# Reading a nanobody interface on the ribonuclease P protein, swap by swap

The target is the ribonuclease P protein component from a Syntrophomonadaceae bacterium, possibly a single domain of it.

Target sequence: MLFQTIQKKKDFNFVYKKGRKQVGKLMVIYAVKNGLDNNRYGIIASKKVGNAVIRNRAKRRLRAFICRNEGVIKNGFDVIIIARANIITGPFKEIENEGLGLMKRVGL

Starting nanobody, the first reference: QVQLQESGGGLVQPGGSLRLSCAASGSTFSDLHMGWYRQAPGKQRELVAAITVTGSTGYADSVKGRFTISRDNAKNTVYLQMNSLKPEDTAVYYCTAEHYLTGRRYWGQGTQVTVSS

This is the structural model for those sequences.
């Protein structure tokens, strides 16, 4: 595992309730400071994205985005990233451009 | 503006225990992640323990199992229980607070902990 994940339901709920939210064509990002020295991520792909195979592909593309860009993403945040159906098609560069833009707008 | 006042530092023998306290004032304590950093001479300040607004905790590997962070929101106070102290734990310990939304960080003045025979 290349990055830490949000493990507790209360921490997920806190991000949803108190975090900053940004919506893109490919993903939705919520983020809040976590008081730690590292980021923790929750990656979500619902049935709206597709079947299990499609959802796994969406999650893999988002994990790759995080891992390849960790050097420019600030630390100390709990971040929830929700895949939207459009994430399945298109070049990975489009995911990076949108994802980094959304992250900057939520304060990463 | 948040003010942080540490107490509880001192000299202790190896294997001993100390309890650090940090009283916070000047902001809503329940909105603050709280933590402890330490700095030994000639070394960079390092995170020791943190406790979030939701009560989740994190520890440096070097102190895991020996140190316990806790908070009392009614008293606006965070604690660090330090057990099984080693000479390597000798440092100035700083209380810190971070607002969960703005990310603004505040520091105490520090309290010396010395572990020596």
């Amino acid at each position: 595992m290349l990055f830490q994940t949000i493990q507790k339901k209360k921490d997920f709920n806190f991000v949803y309730k108190k975090g900053r939210k940004q919506v893109g064509k490919l993903m939705v990002i919520y983020a809040v400071k976590n008081g730690l020295d590292n980021n923790r991520y929750g990656i979500i792909a619902s049935k709206k994205v597709g079947n299990a195979v499609i959802r796994n592909r969406a999650k893999r593309r988002l994990r790759a985005f995080i891992c390849r860009n960790e050097g420019v993403i600030k630390n100390g945040f709990d971040v929830i990233i929700i895949a939207r159906a459009n994430i399945i098609t298109g070049p990975f560069k489009e995911i990076e451009n949108e994802g980094l833009g959304l992250m900057k707008r939520v304060g990463l | 503006q948040v003010q942080l006042q540490e107490s509880g530092g001192g000299l202790v023998q190896p294997g001993g225990s100390l309890r650090l306290s940090c009283a916070a004032s000047g902001s809503t304590f329940s909105d603050l992640h709280m933590g402890w950093y330490r700095q030994a001479p000639g070394k960079q300040r390092e995170l020791v323990a943190a406790i979030t607004v939701t009560g989740s905790t994190g520890y440096a590997d070097s102190v895991k199992g020996r140190f316990t962070i806790s908070r009392d929101n009614a008293k606006n106070t965070v604690y660090l229980q330090m057990n099984s102290l080693k000479p390597e734990d000798t440092a100035v310990y700083y209380c810190t607070a971070e607002h969960y939304l703005t990310g603004r960080r505040y520091w105490g003045q520090g309290t010396q902990v010395t572990v020596s025979s």

Every structure and every outcome below is computed, not measured in a laboratory. Residues are numbered sequentially along each chain.

## H33->E

H33 sits in CDR1 of the binder. Its side chain hydrogen-bonds to the backbone of the target's K33 and packs against N34 and G35, in the loop that follows. The swap puts a negatively charged, non-aromatic side chain there.

It is predicted to be strongly deleterious, so the reference is unchanged. The model finds no placement for E33 that it can trust. Since a negative charge might have been expected to suit the target's K33, the likelier loss is the histidine ring, which packs and hydrogen-bonds at once.

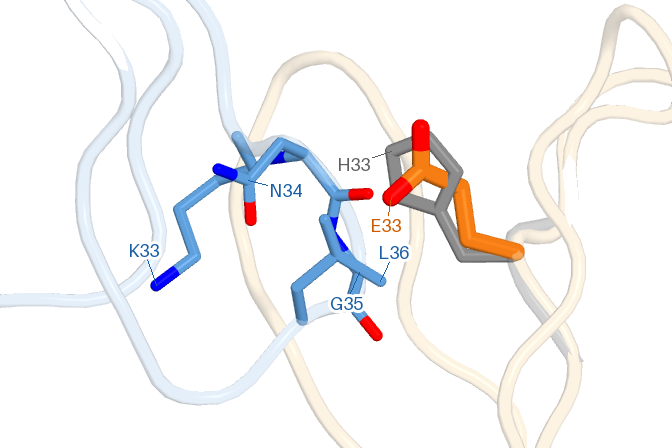
H33->E in close-up, with the old side chain in gray, the new one in orange and the target's K33, N34, G35 and L36 in blue. Dashes in these pictures mark polar contacts in a single prediction; the description keeps to bonds found in a majority of the models.

## E98->V

E98, in CDR3, forms a salt bridge with the target's K33, packs against it, and hydrogen-bonds to the backbone of the target's G35. Valine can make neither the salt bridge nor the hydrogen bond.

The swap is nonetheless predicted to be neutral, and the reference stays. V98 has no lasting contact with the target, while the binder's T52 now packs on the target's L36. A plausible reading is that the salt bridge adds little overall, because charged groups must give up water to pair.

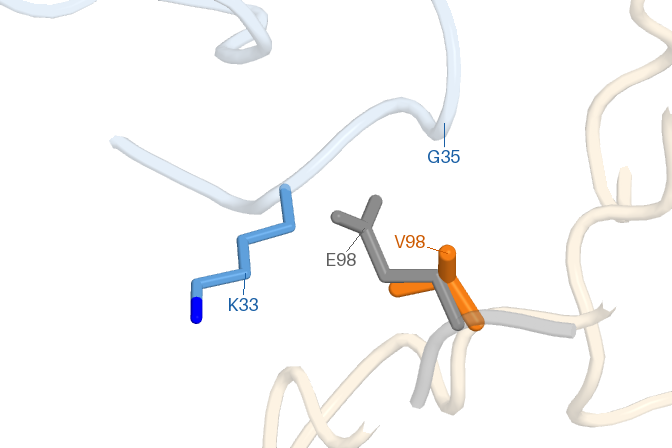
E98->V in close-up, beside the target's K33 and G35.

## V53->S

V53, in CDR2, rests its small hydrophobic side chain on F14, an aromatic residue in a target helix. Serine is slightly smaller and polar.

This mutant is predicted to be deleterious, and the reference holds. S53 only grazes the target's F14, and new packing between the binder's T52 and the target's L36 does not make up the difference. The probable reason is polarity: a hydroxyl is a poor partner for a phenyl ring.

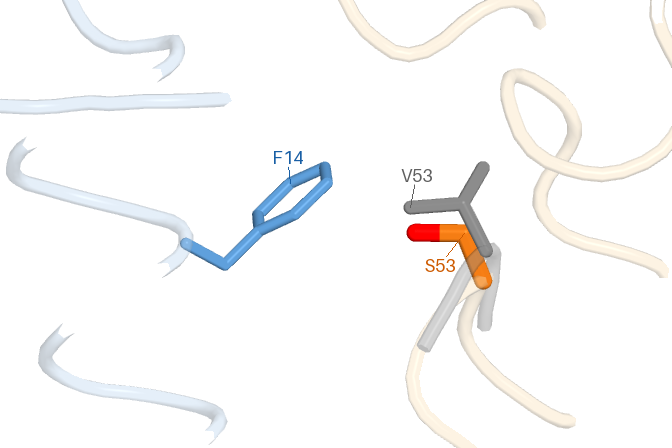
V53->S in close-up, facing the target's F14.

## S56->H

S56, also in CDR2, contributes one hydrogen bond to the target's helical D11. Histidine could still hydrogen-bond, but it is much bulkier.

The swap is predicted to be deleterious, leaving the reference as it was. The model gives no dependable position for H56. Size is the likeliest problem, with a ring placed where a small hydroxyl had fitted.

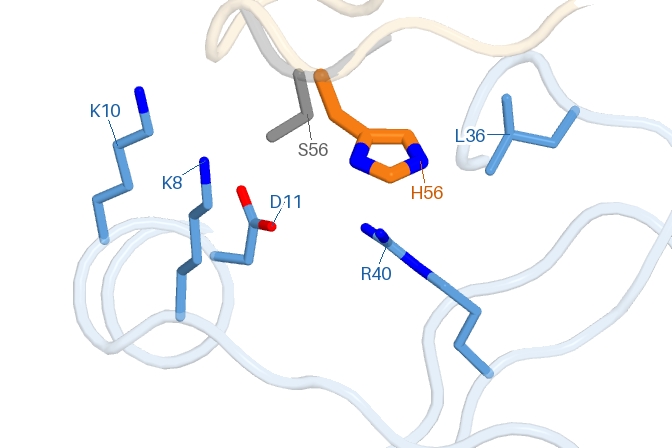
S56->H in close-up, with the target's K8, K10, D11, L36 and R40.

## T54->N + Y100->W

Two swaps arrive together. T54, in CDR2, uses its backbone to hydrogen-bond to the target's K10, packs on K10 and F14, and hydrogen-bonds to D11. Y100, in CDR3, packs on the target's F14, K18 and V32, and its backbone pairs with that of K33.

The pair is predicted to be strongly deleterious, and the reference does not change. Neither new residue can be placed with confidence. Both swaps disturb well-connected positions, and nothing here separates their effects.

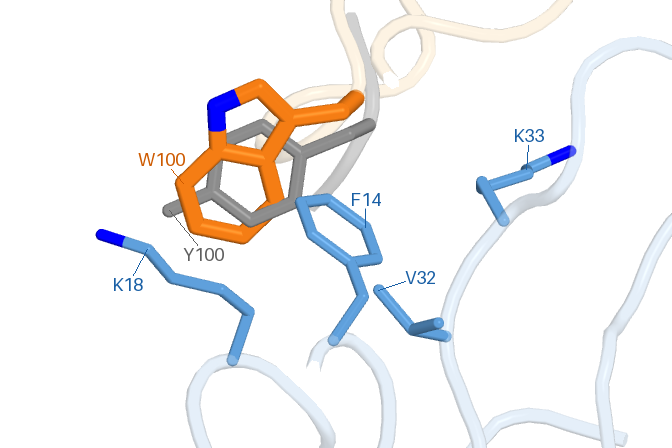
Y100->W, one of the two swaps, in close-up with the target's F14, K18, V32 and K33.

## S56->R + G103->T

S56 again offers its hydrogen bond to the target's D11. G103, in CDR3, has only marginal contact with the target's K33. The mutant places a long, positively charged side chain at 56 and a branched one at 103.

It is predicted to be strongly deleterious, so the reference remains. Neither R56 nor T103 has a reliable modelled position. Arginine's opposite charge to D11 brings no visible rescue, and its bulk may be the obstacle, but the swap at 103 could equally be responsible.

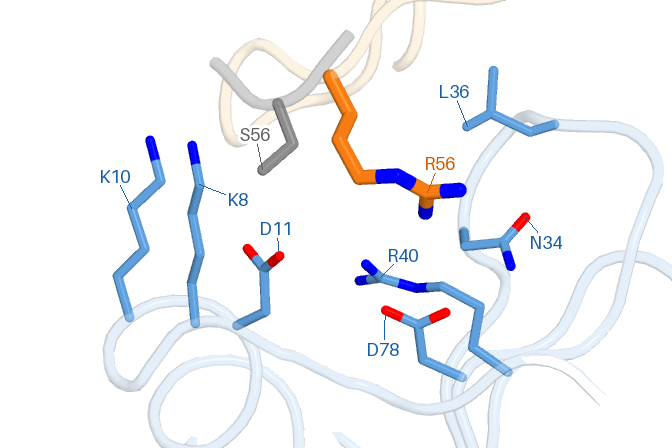
S56->R, one of the two swaps, in close-up with target residues including K10, D11 and R40.

## Y100->G

This time Y100 changes alone. In the reference it packs on the target's F14, K18 and V32, and its backbone pairs with K33's. Glycine keeps a backbone but has no side chain.

The swap is predicted to be deleterious, and the reference stays in place. The model does not settle on a pose for G100. The simplest inference is that the interface misses the tyrosine ring, which had covered a surface spanning a target helix and strand.

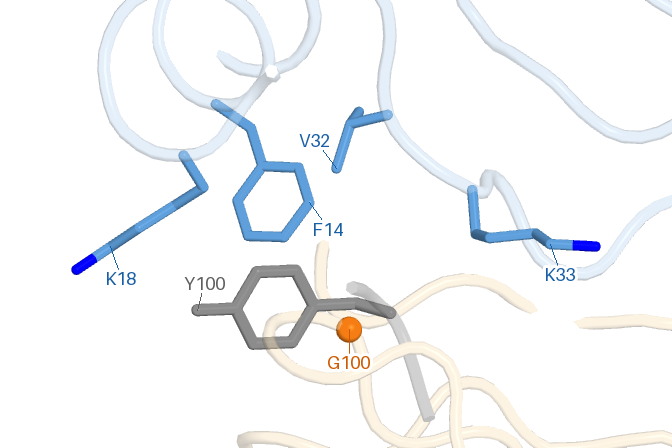
Y100->G in close-up, with the target's F14, K18, V32 and K33.

## E98->Y

E98 is tested a second time. Its salt bridge with the target's K33 and its hydrogen bond to G35's backbone give way to an uncharged aromatic side chain.

The mutant is predicted to be neutral, and the reference is kept. Y98 packs on the target's K33 and G35. Elsewhere, the binder's R105 gains a hydrogen bond to G35's backbone, while its L47 no longer packs on the target's D37. The ring's packing may roughly repay the lost charge pairing.

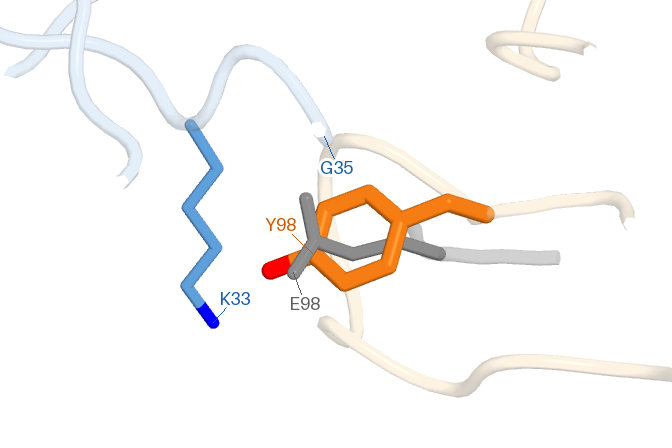
E98->Y in close-up, beside the target's K33 and G35.

## A50->R

A50, in CDR2, is too short to do more than brush the target's G35 and L36. Arginine is long, flexible and positively charged.

The swap is predicted to be beneficial, so the mutant carrying R50 becomes the new reference. R50 packs on the target's L36. The binder's D31 gains a salt bridge with the target's K18, and H33 adds a hydrogen bond to G35's backbone. In exchange, L47's packing on D37, S56's hydrogen bond to D11 and E98's packing on K33 disappear. Arginine's reach is the likely advantage, letting it cover a loop that alanine barely met.

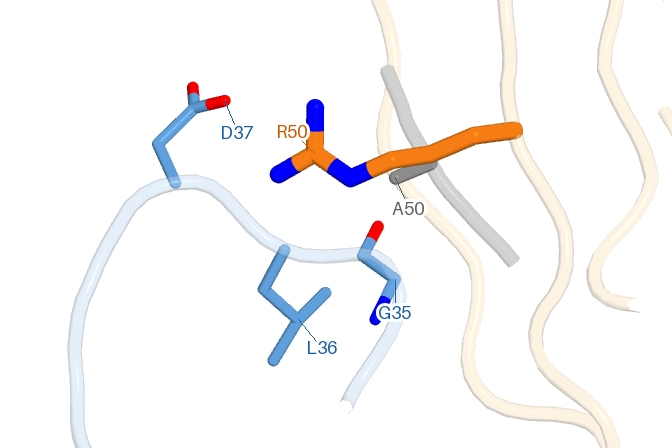
A50->R in close-up, with the target's G35, L36 and D37.

## V53->I

With R50 in place, V53 still packs on the target's F14. Isoleucine is just one carbon larger and equally hydrophobic.

This swap is predicted to be strongly deleterious, and the R50 reference stands. I53 keeps the packing on F14, and the one listed loss is the salt bridge between the binder's D31 and the target's K18. That hardly accounts for so large a drop, so the contacts leave this result unexplained.

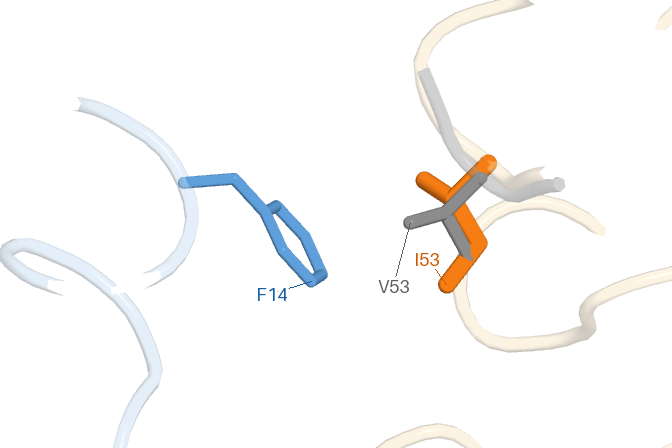
V53->I in close-up, facing the target's F14.

## R50->T + H99->D

R50 packs on the target's L36, and H99, in CDR3, only skims K33. The mutant shortens the first side chain and makes the second negatively charged.

The pair is predicted to be deleterious, and the reference remains. T50 still packs on the target's L36, while D99 makes no lasting contact. The binder's Y37, S56 and E98 gain hydrogen bonds to the target's D37, D11 and G35 backbone respectively. Against that, D31 loses its salt bridge with K18, H33 its hydrogen bond to G35's backbone, and Y100 its backbone pairing with K33. This mixed ledger does not show which swap does the harm.

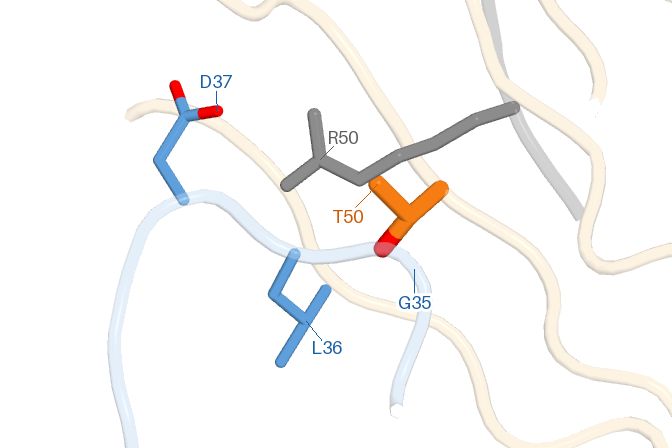
R50->T, one of the two swaps, in close-up with the target's G35, L36 and D37.

## H33->L + Y100->V

In the current reference, H33 hydrogen-bonds to the backbone of both K33 and G35 on the target, and packs on N34 and G35. Y100 packs on the target's F14, K18 and V32, with its backbone paired to K33's. Both side chains become aliphatic.

The mutant is predicted to be strongly deleterious, so the reference is retained. Neither L33 nor V100 has a trustworthy pose. Two aromatic side chains vanish together, and hydrophobicity alone does not appear to replace them, though their shares of the loss cannot be divided.

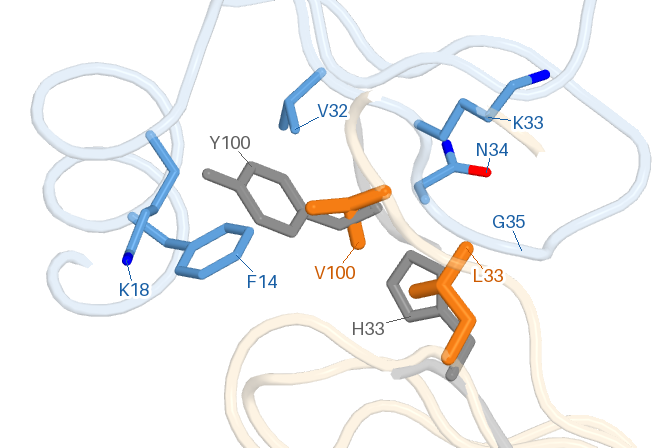
H33->L and Y100->V in close-up, with target residues including F14, K33 and G35.

## T52->H + V53->I

T52, in CDR2, lightly touches the target's N34 and L36, while its neighbour V53 packs on F14. The mutant introduces an aromatic ring at 52 and the slightly larger isoleucine at 53.

Together the swaps are predicted to be beneficial, and the reference now carries R50, H52 and I53. H52 packs on the target's D11 and F14, and I53 packs on F14. The binder's Y37 gains a hydrogen bond to D37, and R50 gains one to N34's backbone plus packing on G35. D31's salt bridge with K18 and H33's hydrogen bond to G35's backbone are lost.

V53->I alone was strongly deleterious in the same reference, so the gain depends on H52 being present, perhaps through its added aromatic packing. Whether H52 would do as well beside V53 is untested.

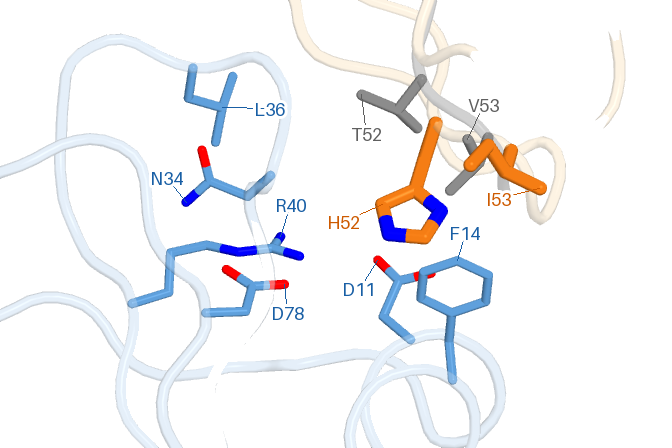
T52->H and V53->I in close-up, with target residues including D11, F14 and L36.

## R50->H + I53->W

R50 hydrogen-bonds to the backbone of the target's N34 and packs on G35 and L36, despite sitting near the like-charged R40. I53 packs on the target's F14. The mutant offers a shorter ring at 50 and a much larger one at 53.

It is predicted to be strongly deleterious, and the reference is not replaced. Neither H50 nor W53 is confidently placed. Histidine's shorter reach or tryptophan's bulk could be at fault, and this pairing cannot tell them apart.

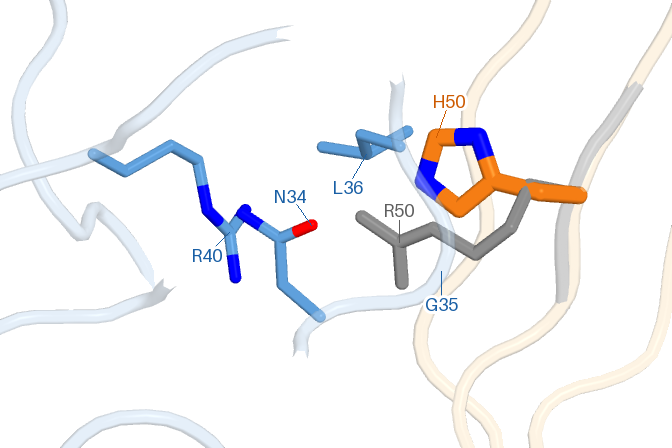
R50->H, one of the two swaps, overlaid on the reference's pose with the target's N34, G35, L36 and R40.

## L101->K

L101, in CDR3, lays a hydrophobic side chain against the target's charged R20. Lysine is positively charged, like R20 itself.

The swap is predicted to be beneficial, and K101 joins the reference. K101 has no steady contact with the target. Instead, the binder's E98 packs on G35, and R105 gains a hydrogen bond to L36's backbone and a salt bridge with D37. R50 gives up its hydrogen bond to N34's backbone and its packing on G35, and Y100 its backbone pairing with K33. Leucine against arginine is a weak match, so there was probably little to lose; the benefit seems to be indirect.

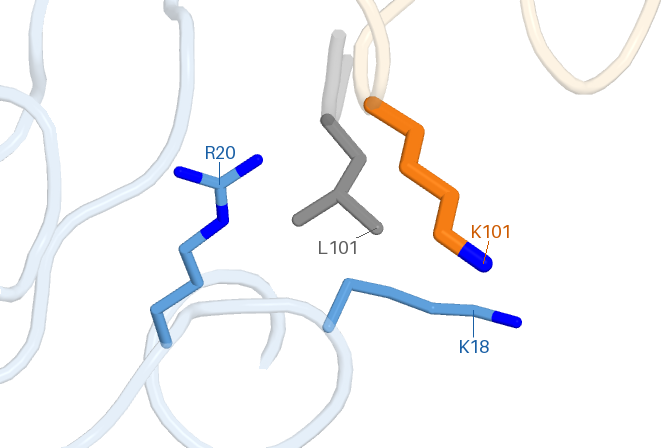
L101->K in close-up, with the target's K18 and R20.

## S56->I + R105->Y

S56 hydrogen-bonds to the target's D11. R105, in CDR3, hydrogen-bonds to L36's backbone and forms a salt bridge with D37. Isoleucine cannot hydrogen-bond through its side chain, and tyrosine lacks arginine's positive charge.

The pair is predicted to be strongly deleterious, and the reference persists. Neither new side chain has a firm position in the model. Losing polar partners for two target aspartates is a reasonable explanation, but the two contributions stay entangled.

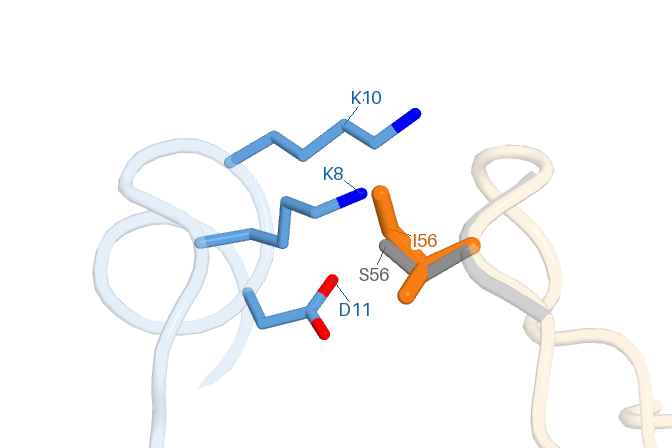
S56->I, one of the two swaps, overlaid on the reference's pose with the target's K8, K10 and D11.

## H52->S

H52 packs on the target's D11 and F14. Serine is small and has no ring.

The swap is predicted to be deleterious, leaving the reference intact. S52 scarcely reaches the target's N34, and the whole binding pose shifts. H33 now packs on K33, while R50 moves away from R40, hydrogen-bonds to L36's backbone and forms a salt bridge with D37. Y37's hydrogen bond to D37 and E98's packing on K33 are lost. The new contacts do not compensate, probably because serine is too small to cover D11 and F14.

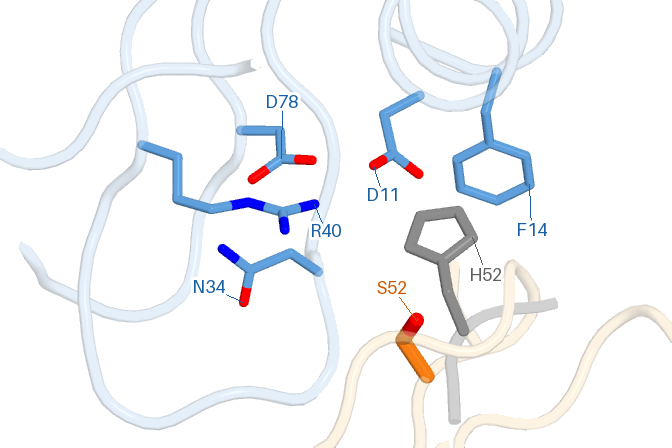
H52->S in close-up, with target residues including D11, F14 and N34.

## Y100->R

Y100 packs on the target's F14 and K18 in the current reference. Arginine is also long, but it is positively charged and not aromatic.

The swap is predicted to be strongly deleterious, and the reference stays. R100 has no credible pose. Its charge would probably be unwelcome near the target's K18, in addition to the loss of the ring.

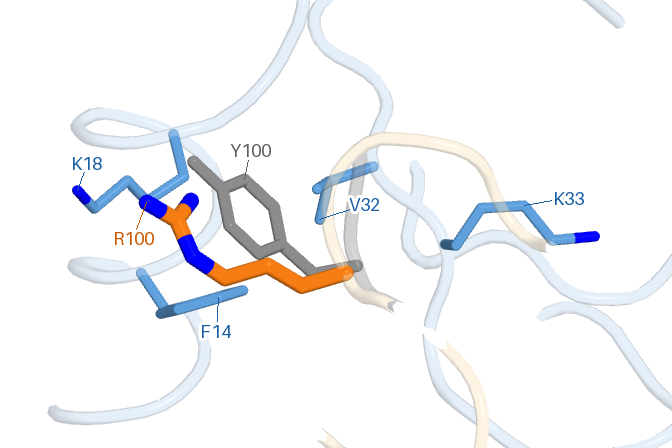
Y100->R overlaid on the reference's pose, with the target's F14, K18, V32 and K33.

## The final design

The best design overall carries A50->R, T52->H, V53->I and L101->K, and is predicted to be far better than the starting nanobody.

Final sequence: QVQLQESGGGLVQPGGSLRLSCAASGSTFSDLHMGWYRQAPGKQRELVARIHITGSTGYADSVKGRFTISRDNAKNTVYLQMNSLKPEDTAVYYCTAEHYKTGRRYWGQGTQVTVSS

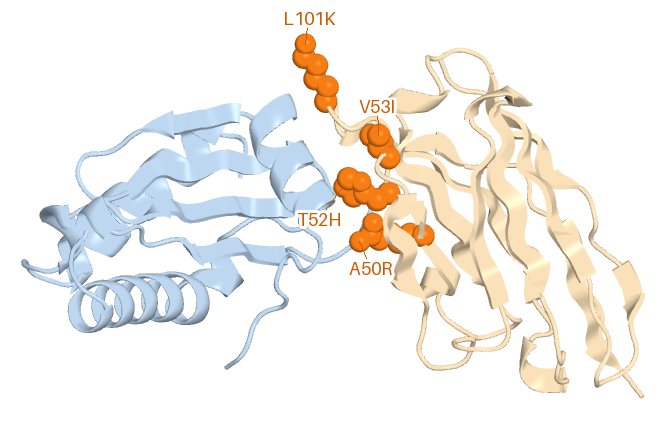
The whole final complex, with the target in pale blue, the binder in pale orange and the side chains that differ from the start as orange spheres.

## What this target wants from a binder

The predictions favor an aromatic and hydrophobic cluster over the target's F14. Y100 is its clearest member: glycine and arginine each fail there alone, and tryptophan and valine fail in pairs. At 53 a hydrophobic side chain is preferred to serine, but isoleucine is favored only alongside H52. At 52, histidine's ring covers D11 and F14, and serine is a poor substitute.

The target's K33–D37 stretch calls for side chains that reach and hydrogen-bond. H33 suits it; glutamate fails alone, and leucine fails in a pair. At 50, arginine improves on alanine, while threonine and histidine do worse in pairs that leave the blame open. R105 complements D37, though its only replacement was also tested in a pair.

Near D11, position 56 favors a small hydrogen-bonding residue. Histidine fails alone, and arginine and isoleucine fail in company. T54 is richly connected, but its single test, also paired, proves little.

Position 98 is more forgiving: valine and tyrosine were both neutral in the starting design. Position 101 favors lysine over leucine, without direct contact to explain it.

The predictions therefore advise against removing the ring at 100, adding bulk at 56, or putting polar serine against F14. They also show that a swap's value can depend on its neighbours, so a residue that fails alone may deserve another test once the surface around it has changed.